Researcher: The target is single-stranded DNA-binding protein from Actinomycetes.

Target sequence: MTDSITISGFVATTPRHVITEAGLKITSFRLASNQRRFDRQKNQWVDGETNWYTVSTFRQLAENTATSVKKGERVIVTGRVRIRDWTGDEKSGTSIEVEADALGHDLTWGVSIFARRIIERETRPADAQAPEQEEPAAEEQGGDAEQQPLAAAVPF

Starting binder: NEEERLLALLRAATTQEQLITWAEKFLNFIVRNPGKSKAAQEIKDAAEKRFAEVIPGLENKKEAREDAAIFFSMFSFLIRRQ

Folding the sequences together gives this model.
Amino acid sequence: MTDSITISGFVATTPRHVITEAGLKITSFRLASNQRRFDRQKNQWVDGETNWYTVSTFRQLAENTATSVKKGERVIVTGRVRIRDWTGDEKSGTSIEVEADALGHDLTWGVSIFARRIIERETRPADAQAPEQEEPAAEEQGGDAEQQPLAAAVPF
Amino acid sequence: NEEERLLALLRAATTQEQLITWAEKFLNFIVRNPGKSKAAQEIKDAAEKRFAEVIPGLENKKEAREDAAIFFSMFSFLIRRQ
């Protein structure tokens, strides 16, 4: 975790958001970064190779990413890079993984609407009782109607 | 036991949906068993082989490869944090 990287590209998969049984929030997606080049013979920009990254976000950034970023959108990510070699039965390859420290829309390609996420302090346990109403692991995907002031900060 | 059940489910998985369901169960195993990082790594290694066996035959194999990359990054992160 000593190497830092800043990358940009488009979100190639729908971000997958997972909340583990211990409450850790993770949002991950594949990022495609095309290395466009200027072709002097054609006097125009042409597509180059595409660098593929697996971007993972954690905790509050994960929740904000899951609600803000969709497949096809363009983003800038800064974080720590790890390179993992793998060997399968028929082939081997290299995975480039980024643990994001920050992430945002790349405004070169569009606009975004920002809403500040308000995080309430741990002084209102009744409002932070997400486990009270929706506890079963089989029900973790939807129906989270009540949680910490996130529900109050993100209108319905 | 839980490890044997996970490995049995892995061996039985033949569809993208079954692979995804298995991956979610394995995420929770890693979190539930922080003292078993060696076992988790062995299961992850077995899963890497099984996913590589199944995915080429899937209808949406490009999507399945992308899903796998995402899950294996999550597995690696969670195991390393133990």
């Amino acid at each position: 975790m000593t190497d830092s990287i800043t990358i940009s590209g488009f979100v190639a998969t729908t971000p997958r958001h997972v909340i583990t049984e211990a409450g850790l929030k993770i949002t991950s997606f594949r990022l495609a970064s095309n290395q466009r080049r200027f072709d002097r013979q054609k006097n125009q920009w042409v597509d180059g190779e595409t660098n593929w990254y697996t971007v993972s976000t954690f905790r509050q950034l994960a929740e904000n990413t899951a609600t803000s970023v969709k497949k096809g959108e363009r983003v800038i990510v800064t974080g720590r890079v790890r390179i993992r070699d793998w060997t399968g039965d028929e082939k081997s390859g290299t995975s480039i993984e980024v643990e994001a420290d920050a992430l945002g829309h790349d405004l070169t390609w569009g606009v975004s609407i920002f809403a500040r996420r308000i995080i309430e302090r741990e002084t209102r346990p009744a409002d932070a009782q997400a486990p009270e109403q929706e506890e079963p692991a089989a029900e973790e995907q939807g129906g989270d109607a009540e949680q910490q002031p996130l529900a109050a900060a993100v209108p319905f | 036991n839980e490890e044997e059940r996970l490995l049995a489910l892995l061996r039985a998985a033949t569809t993208q949906e079954q692979l995804i369901t298995w991956a979610e169960k394995f995420l929770n195993f890693i979190v539930r068993n922080p003292g078993k990082s060696k076992a988790a790594q062995e299961i992850k290694d077995a899963a890497e082989k099984r996913f590589a066996e199944v995915i080429p035959g899937l209808e949406n194999k490009k999507e399945a490869r992308e899903d796998a990359a995402i899950f294996f990054s999550m597995f690696s992160f969670l195991i390393r944090r133990q």

Modeller: Every structure and binding effect here is computed; none is measured.

Researcher: Before I order p.Asp67Asn, does it hurt predicted binding?

Modeller: No, it's essentially neutral. Asp67, on the binder's fourth helix, forms a salt bridge with target Arg16. Asparagine hydrogen-bonds to that arginine instead, so the charge seems dispensable. Asp67 stays.

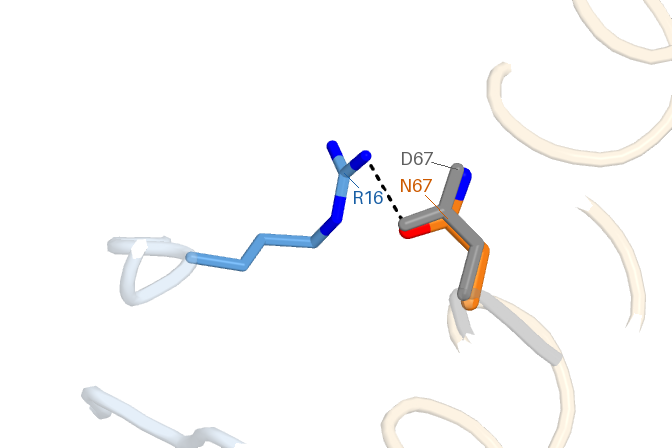
Binder p.Asp67Asn beside target Arg16, with the old side chain gray, the new one orange and target residues blue. Dashes in these pictures mark polar contacts in a single prediction; some don't hold up in repeat predictions, and the text doesn't count them.

Researcher: Might p.Met74Tyr be expected to bind more poorly?

Modeller: Yes, far poorer binding is expected. Met74, also on helix four, lies against Val18 and Ile26 on the target's strands. The mutant has no reliable placement; perhaps a rigid ring cannot fit where flexible methionine does. Met74 stays.

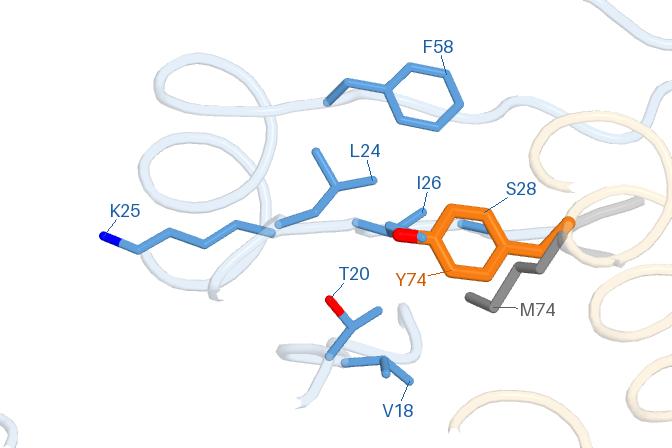
p.Met74Tyr laid onto the earlier pose, near target Val18, Ile26 and Ser28.

Researcher: Does p.Leu27Phe with p.Ser76Phe leave the target more firmly bound than the working design does?

Modeller: No, much less firmly, by prediction. Leu27 on helix two meets target Val18, while Ser76 on helix four grazes target Arg84. With both enlarged, the binder finds no convincing position. Either ring might crowd the interface, and neither is kept.

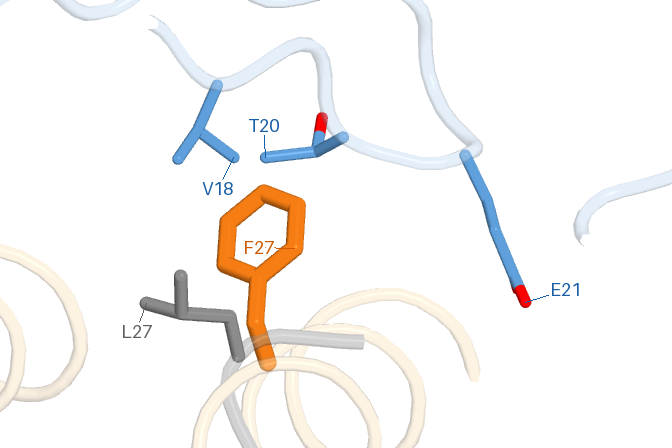
p.Leu27Phe laid onto the earlier pose, near target Val18, Thr20 and Glu21.

Researcher: Is p.Glu66Asp harmful or helpful to the complex?

Modeller: Very helpful in the model, and it joins the working design. Both acids, on helix four, touch target Thr13 and form a salt bridge with target Arg30, while binder Leu27 loses target Val18. The contacts don't explain the gain, though a shorter acid may have less freedom to lose on pairing.

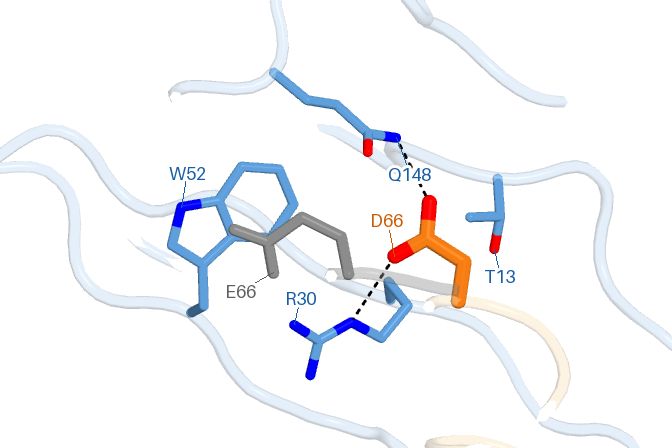
p.Glu66Asp near target Thr13 and Arg30.

Researcher: Does p.Glu24Gln with p.Leu78Met gain or lose affinity?

Modeller: It loses predicted affinity. On helix two, Glu24 skims target Arg16, whereas glutamine has no lasting partner. On helix four, Met78 adds target Leu24 to leucine's contact with target Ile26. But the binder shifts, and its Ser73 loses a hydrogen bond to target Ser56. Either substitution could be responsible; both are dropped.

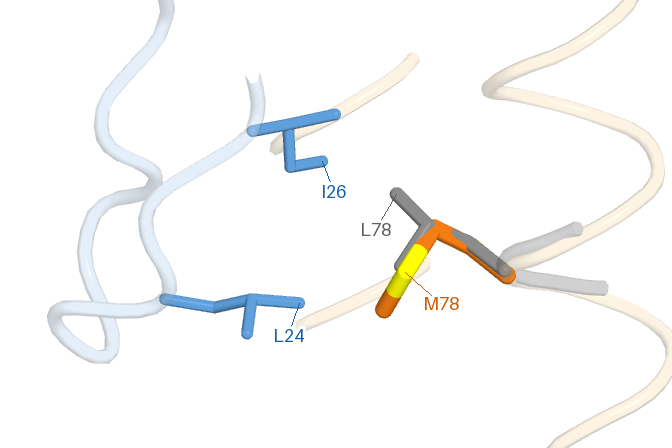
p.Leu78Met near target Leu24 and Ile26.

Researcher: Statement: p.Ala69Phe with p.Phe72Leu would impair recognition. True?

Modeller: Not true; predicted recognition improves, and both helix-four substitutions are kept. Ala69 touches only target Arg30, while phenylalanine also reaches target Trp86 and Ser95. Position 72 moves from target Phe156 to Trp86, which binder Ala68 now meets too. Covering that tryptophan plausibly outweighs losing the bond from binder Ser73 to target Ser56, though credit can't be divided.

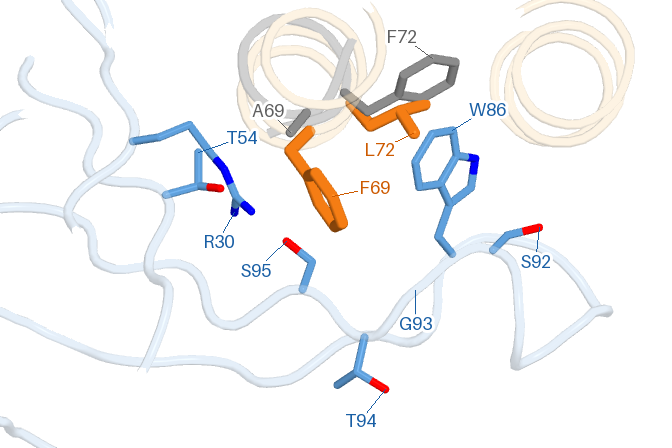
p.Ala69Phe and p.Phe72Leu near target Arg30, Trp86 and Ser95.

Researcher: Before I order p.Asn28Tyr, does the model say it hurts?

Modeller: Yes, predicted binding suffers badly. Asn28 on helix two rests on target Glu21 and hydrogen-bonds to its backbone; tyrosine makes no stable contact. Binder Glu24 and Ile70 gain contacts, including with target Arg16, but binder Ser73 and Phe77 lose target Glu97 and Glu99. The small amide probably anchors that target loop, and it stays.

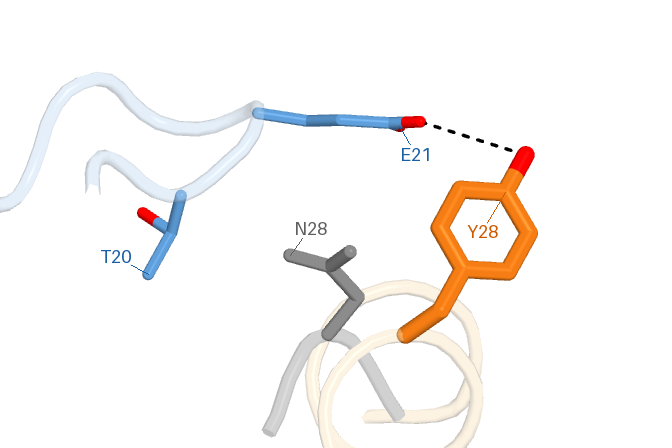
p.Asn28Tyr near target Thr20 and Glu21.

Researcher: Might p.Leu72Ile be expected to bind more poorly?

Modeller: No, binding should be similar. Both side chains sit on target Trp86, suggesting that the branch position matters little there. Leu72 stays.

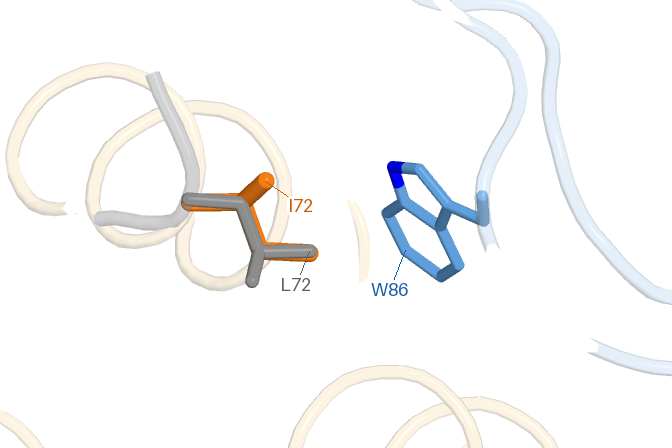
p.Leu72Ile beside target Trp86.

Researcher: Does p.Phe71Ile with p.Arg80Lys hold the target more firmly?

Modeller: No, a far weaker hold is predicted, with no dependable pose. On helix four, Phe71 lies against target Arg16, and Arg80 against target Arg82 despite their like charges. Losing an aromatic face beside arginine could be costly, but lysine may contribute too. Neither is adopted.

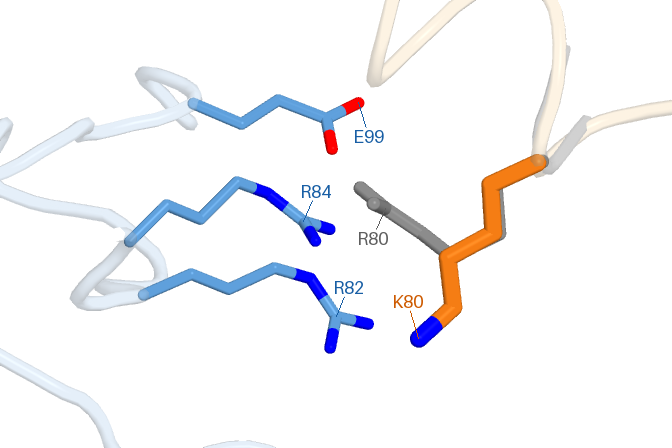
p.Arg80Lys laid onto the earlier pose, near target Arg82, Arg84 and Glu99.

Researcher: Is p.Glu48His with p.Asp67Trp harmful or helpful?

Modeller: Very harmful, as modelled. On helix three, Glu48 hydrogen-bonds to target Thr87's backbone; histidine leans on target Trp86 instead. Trp67 only brushes target Arg16, giving up the salt bridge. The binder shifts and its Ala68 leaves target Trp86. Lost polar anchors may explain it, though the effects can't be separated. Both are discarded.

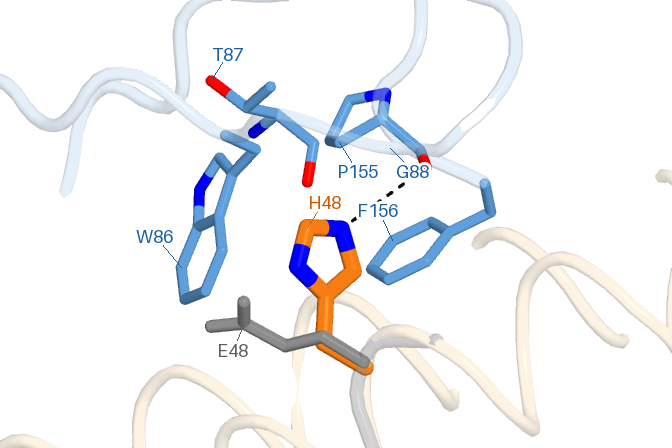
p.Glu48His near target Trp86, Thr87 and Gly88, with the old binder laid onto the new pose.

Researcher: Does p.Met74Arg gain or lose affinity?

Modeller: It loses much of its predicted affinity and cannot be placed reliably. Met74 now covers target Val18, Ile26 and Ser28. A charge probably suits that largely greasy patch poorly, so methionine stays.

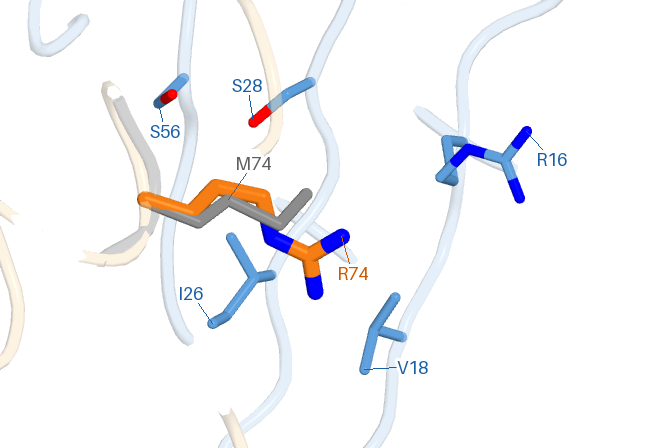
p.Met74Arg laid onto the earlier pose, near target Val18, Ile26 and Ser28.

Researcher: Statement: p.Glu24Asp with p.Arg65Gln would impair recognition. True?

Modeller: True, predicted recognition is severely impaired. Position 24 trades a glancing contact with target Arg16 for one with Val18. Arg65 on helix four hydrogen-bonds to target Ser92's backbone, while glutamine holds nothing consistently. Binder Ala68 and Leu72 also leave target Trp86, a plausible cost that can't be pinned on either substitution. Neither is kept.

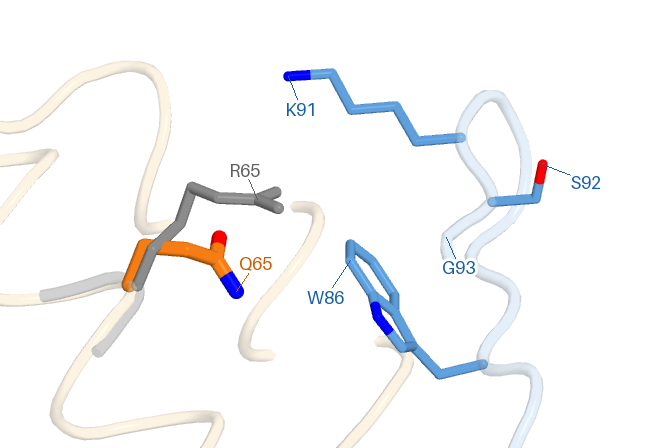
p.Arg65Gln near target Trp86 and Ser92.

Researcher: Before I order p.Ala52Gly with p.Phe77Leu, does the pair hurt?

Modeller: No, it's predicted to be essentially neutral. Position 52 on helix three remains peripheral, grazing target Trp86 and Asp89 instead of Ser92. On helix four, Leu77 keeps phenylalanine's contact with target Phe58 but loses Glu99. A ring seems unnecessary there, though the working design is unchanged.

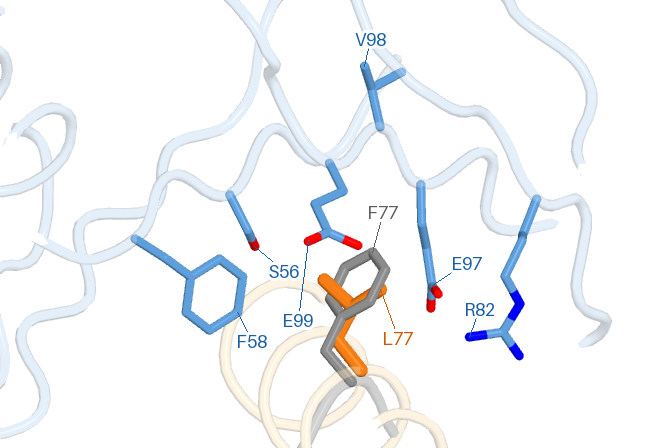
p.Phe77Leu near target Phe58 and Glu99.

Researcher: Might p.Leu27Tyr with p.Leu72Met be expected to bind more poorly?

Modeller: Yes, far more poorly, with no trustworthy pose. The binder's leucines sit on target Val18 and Trp86 respectively. Both mutants with a ring at 27 fare badly, hinting at limited room, but each carries another substitution. Both leucines stay.

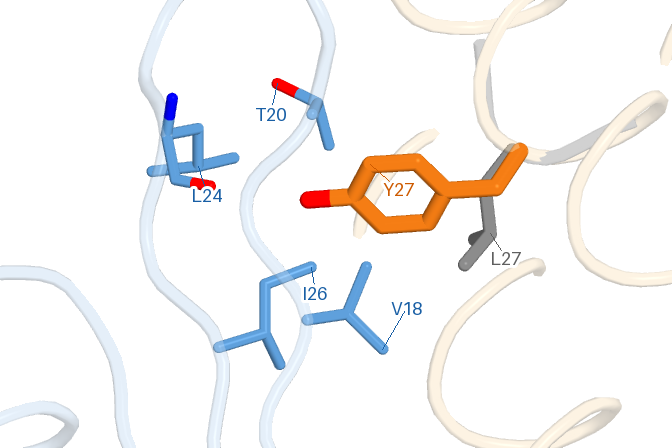
p.Leu27Tyr laid onto the earlier pose, near target Val18, Thr20 and Ile26.

Researcher: Does p.Asp67Lys leave the target more firmly bound?

Modeller: No, far less firmly in the prediction. The salt bridge to target Arg16 disappears, lysine finds no regular partner, and binder Asn28 loses target Glu21. Since neutral asparagine is tolerated, repulsion or extra length is a likelier cause than the missing acid. Asp67 stays.

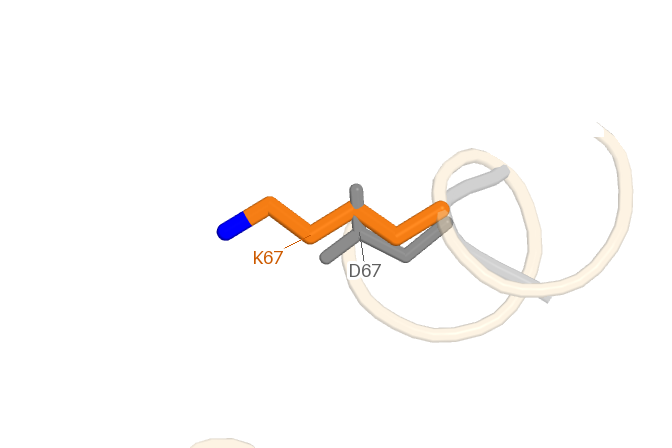
p.Asp67Lys with the old binder laid onto the new pose and no target residue close enough to draw.

Researcher: Is p.Asp67Glu with p.Met74Gln harmful or helpful?

Modeller: Harmful, the model suggests. Glu67 preserves the salt bridge to target Arg16. Gln74 keeps target Ile26 and Ser28, hydrogen-bonding to the latter, but loses Val18. Binder Glu24 gains a salt bridge to target Arg16, and binder Arg32 settles against target Glu21. Weaker hydrophobic packing may outweigh these gains, though the longer acid could also matter. Both are dropped.

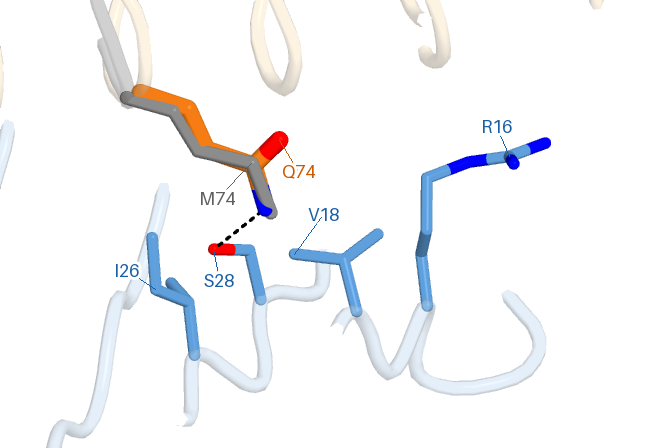
p.Met74Gln near target Val18, Ile26 and Ser28.

Researcher: Does p.Phe77Ile gain or lose affinity?

Modeller: It gains predicted affinity and enters the working design. Isoleucine keeps both target Phe58 and Glu99, whereas leucine in the earlier pair keeps only Phe58. Binder Leu78 gains target Leu24 and binder Arg81 gains target Phe58, though binder Val31 loses target Thr20. This compact, branched shape may let the helix end sit closer.

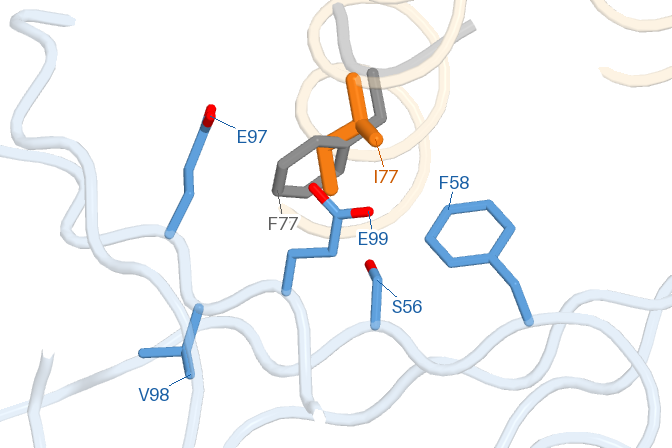
p.Phe77Ile near target Phe58 and Glu99.

Researcher: Statement: p.Arg65Trp would impair recognition. True?

Modeller: Not true; predicted recognition stays steady. Arg65 now lies on target Trp86 and forms a salt bridge with target Asp89. Tryptophan keeps only the packing, while binder Ser76 gains a hydrogen bond to target Glu97. These changes may offset each other, and Arg65 stays.

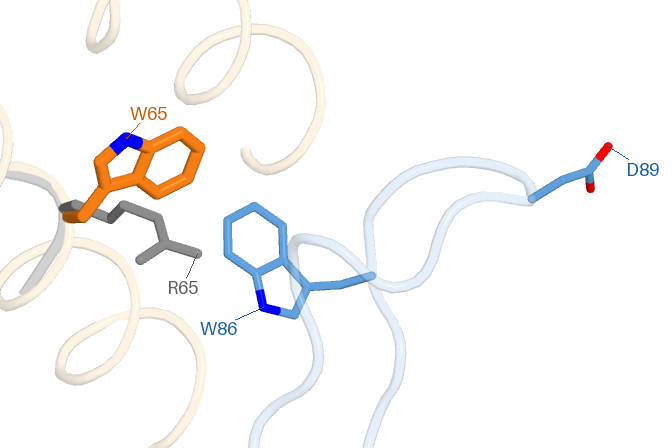
p.Arg65Trp near target Trp86 and Asp89.

Researcher: Which design comes out best overall?

Modeller: The one carrying p.Glu66Asp, p.Ala69Phe, p.Phe72Leu and p.Phe77Ile. It is predicted to bind far better than the starting binder, with a confidently modelled interface.

Final sequence: NEEERLLALLRAATTQEQLITWAEKFLNFIVRNPGKSKAAQEIKDAAEKRFAEVIPGLENKKEARDDAFIFLSMFSILIRRQ

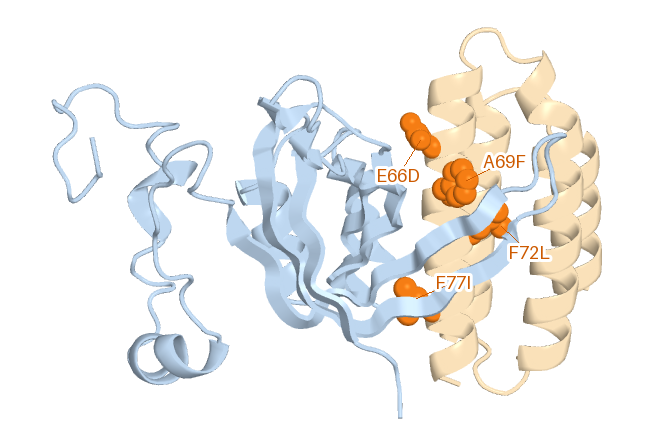
The whole final complex, with the target pale blue, the binder pale orange and side chains that differ from the start as orange spheres.

Researcher: What does this target want from a binder?

Modeller: The predictions favor helix four lying across the target's strands. They favor a short acid at binder position 66 for target Arg30, and aspartate or asparagine at 67 for target Arg16, which binder Phe71 also covers. Around target Trp86, they favor phenylalanine at 69 together with leucine or isoleucine at 72, and accept arginine or tryptophan at 65. Further along, they prefer methionine at 74 against target Ile26 and isoleucine at 77 against target Phe58. On helix two, they favor Asn28 holding the backbone of target Glu21.

They disfavor lysine at 67, tyrosine at 28, and tyrosine or arginine at 74. Rings at 27, tryptophan at 67, glutamine at 65 or 74, and isoleucine at 71 also look risky, though that evidence comes only from paired substitutions.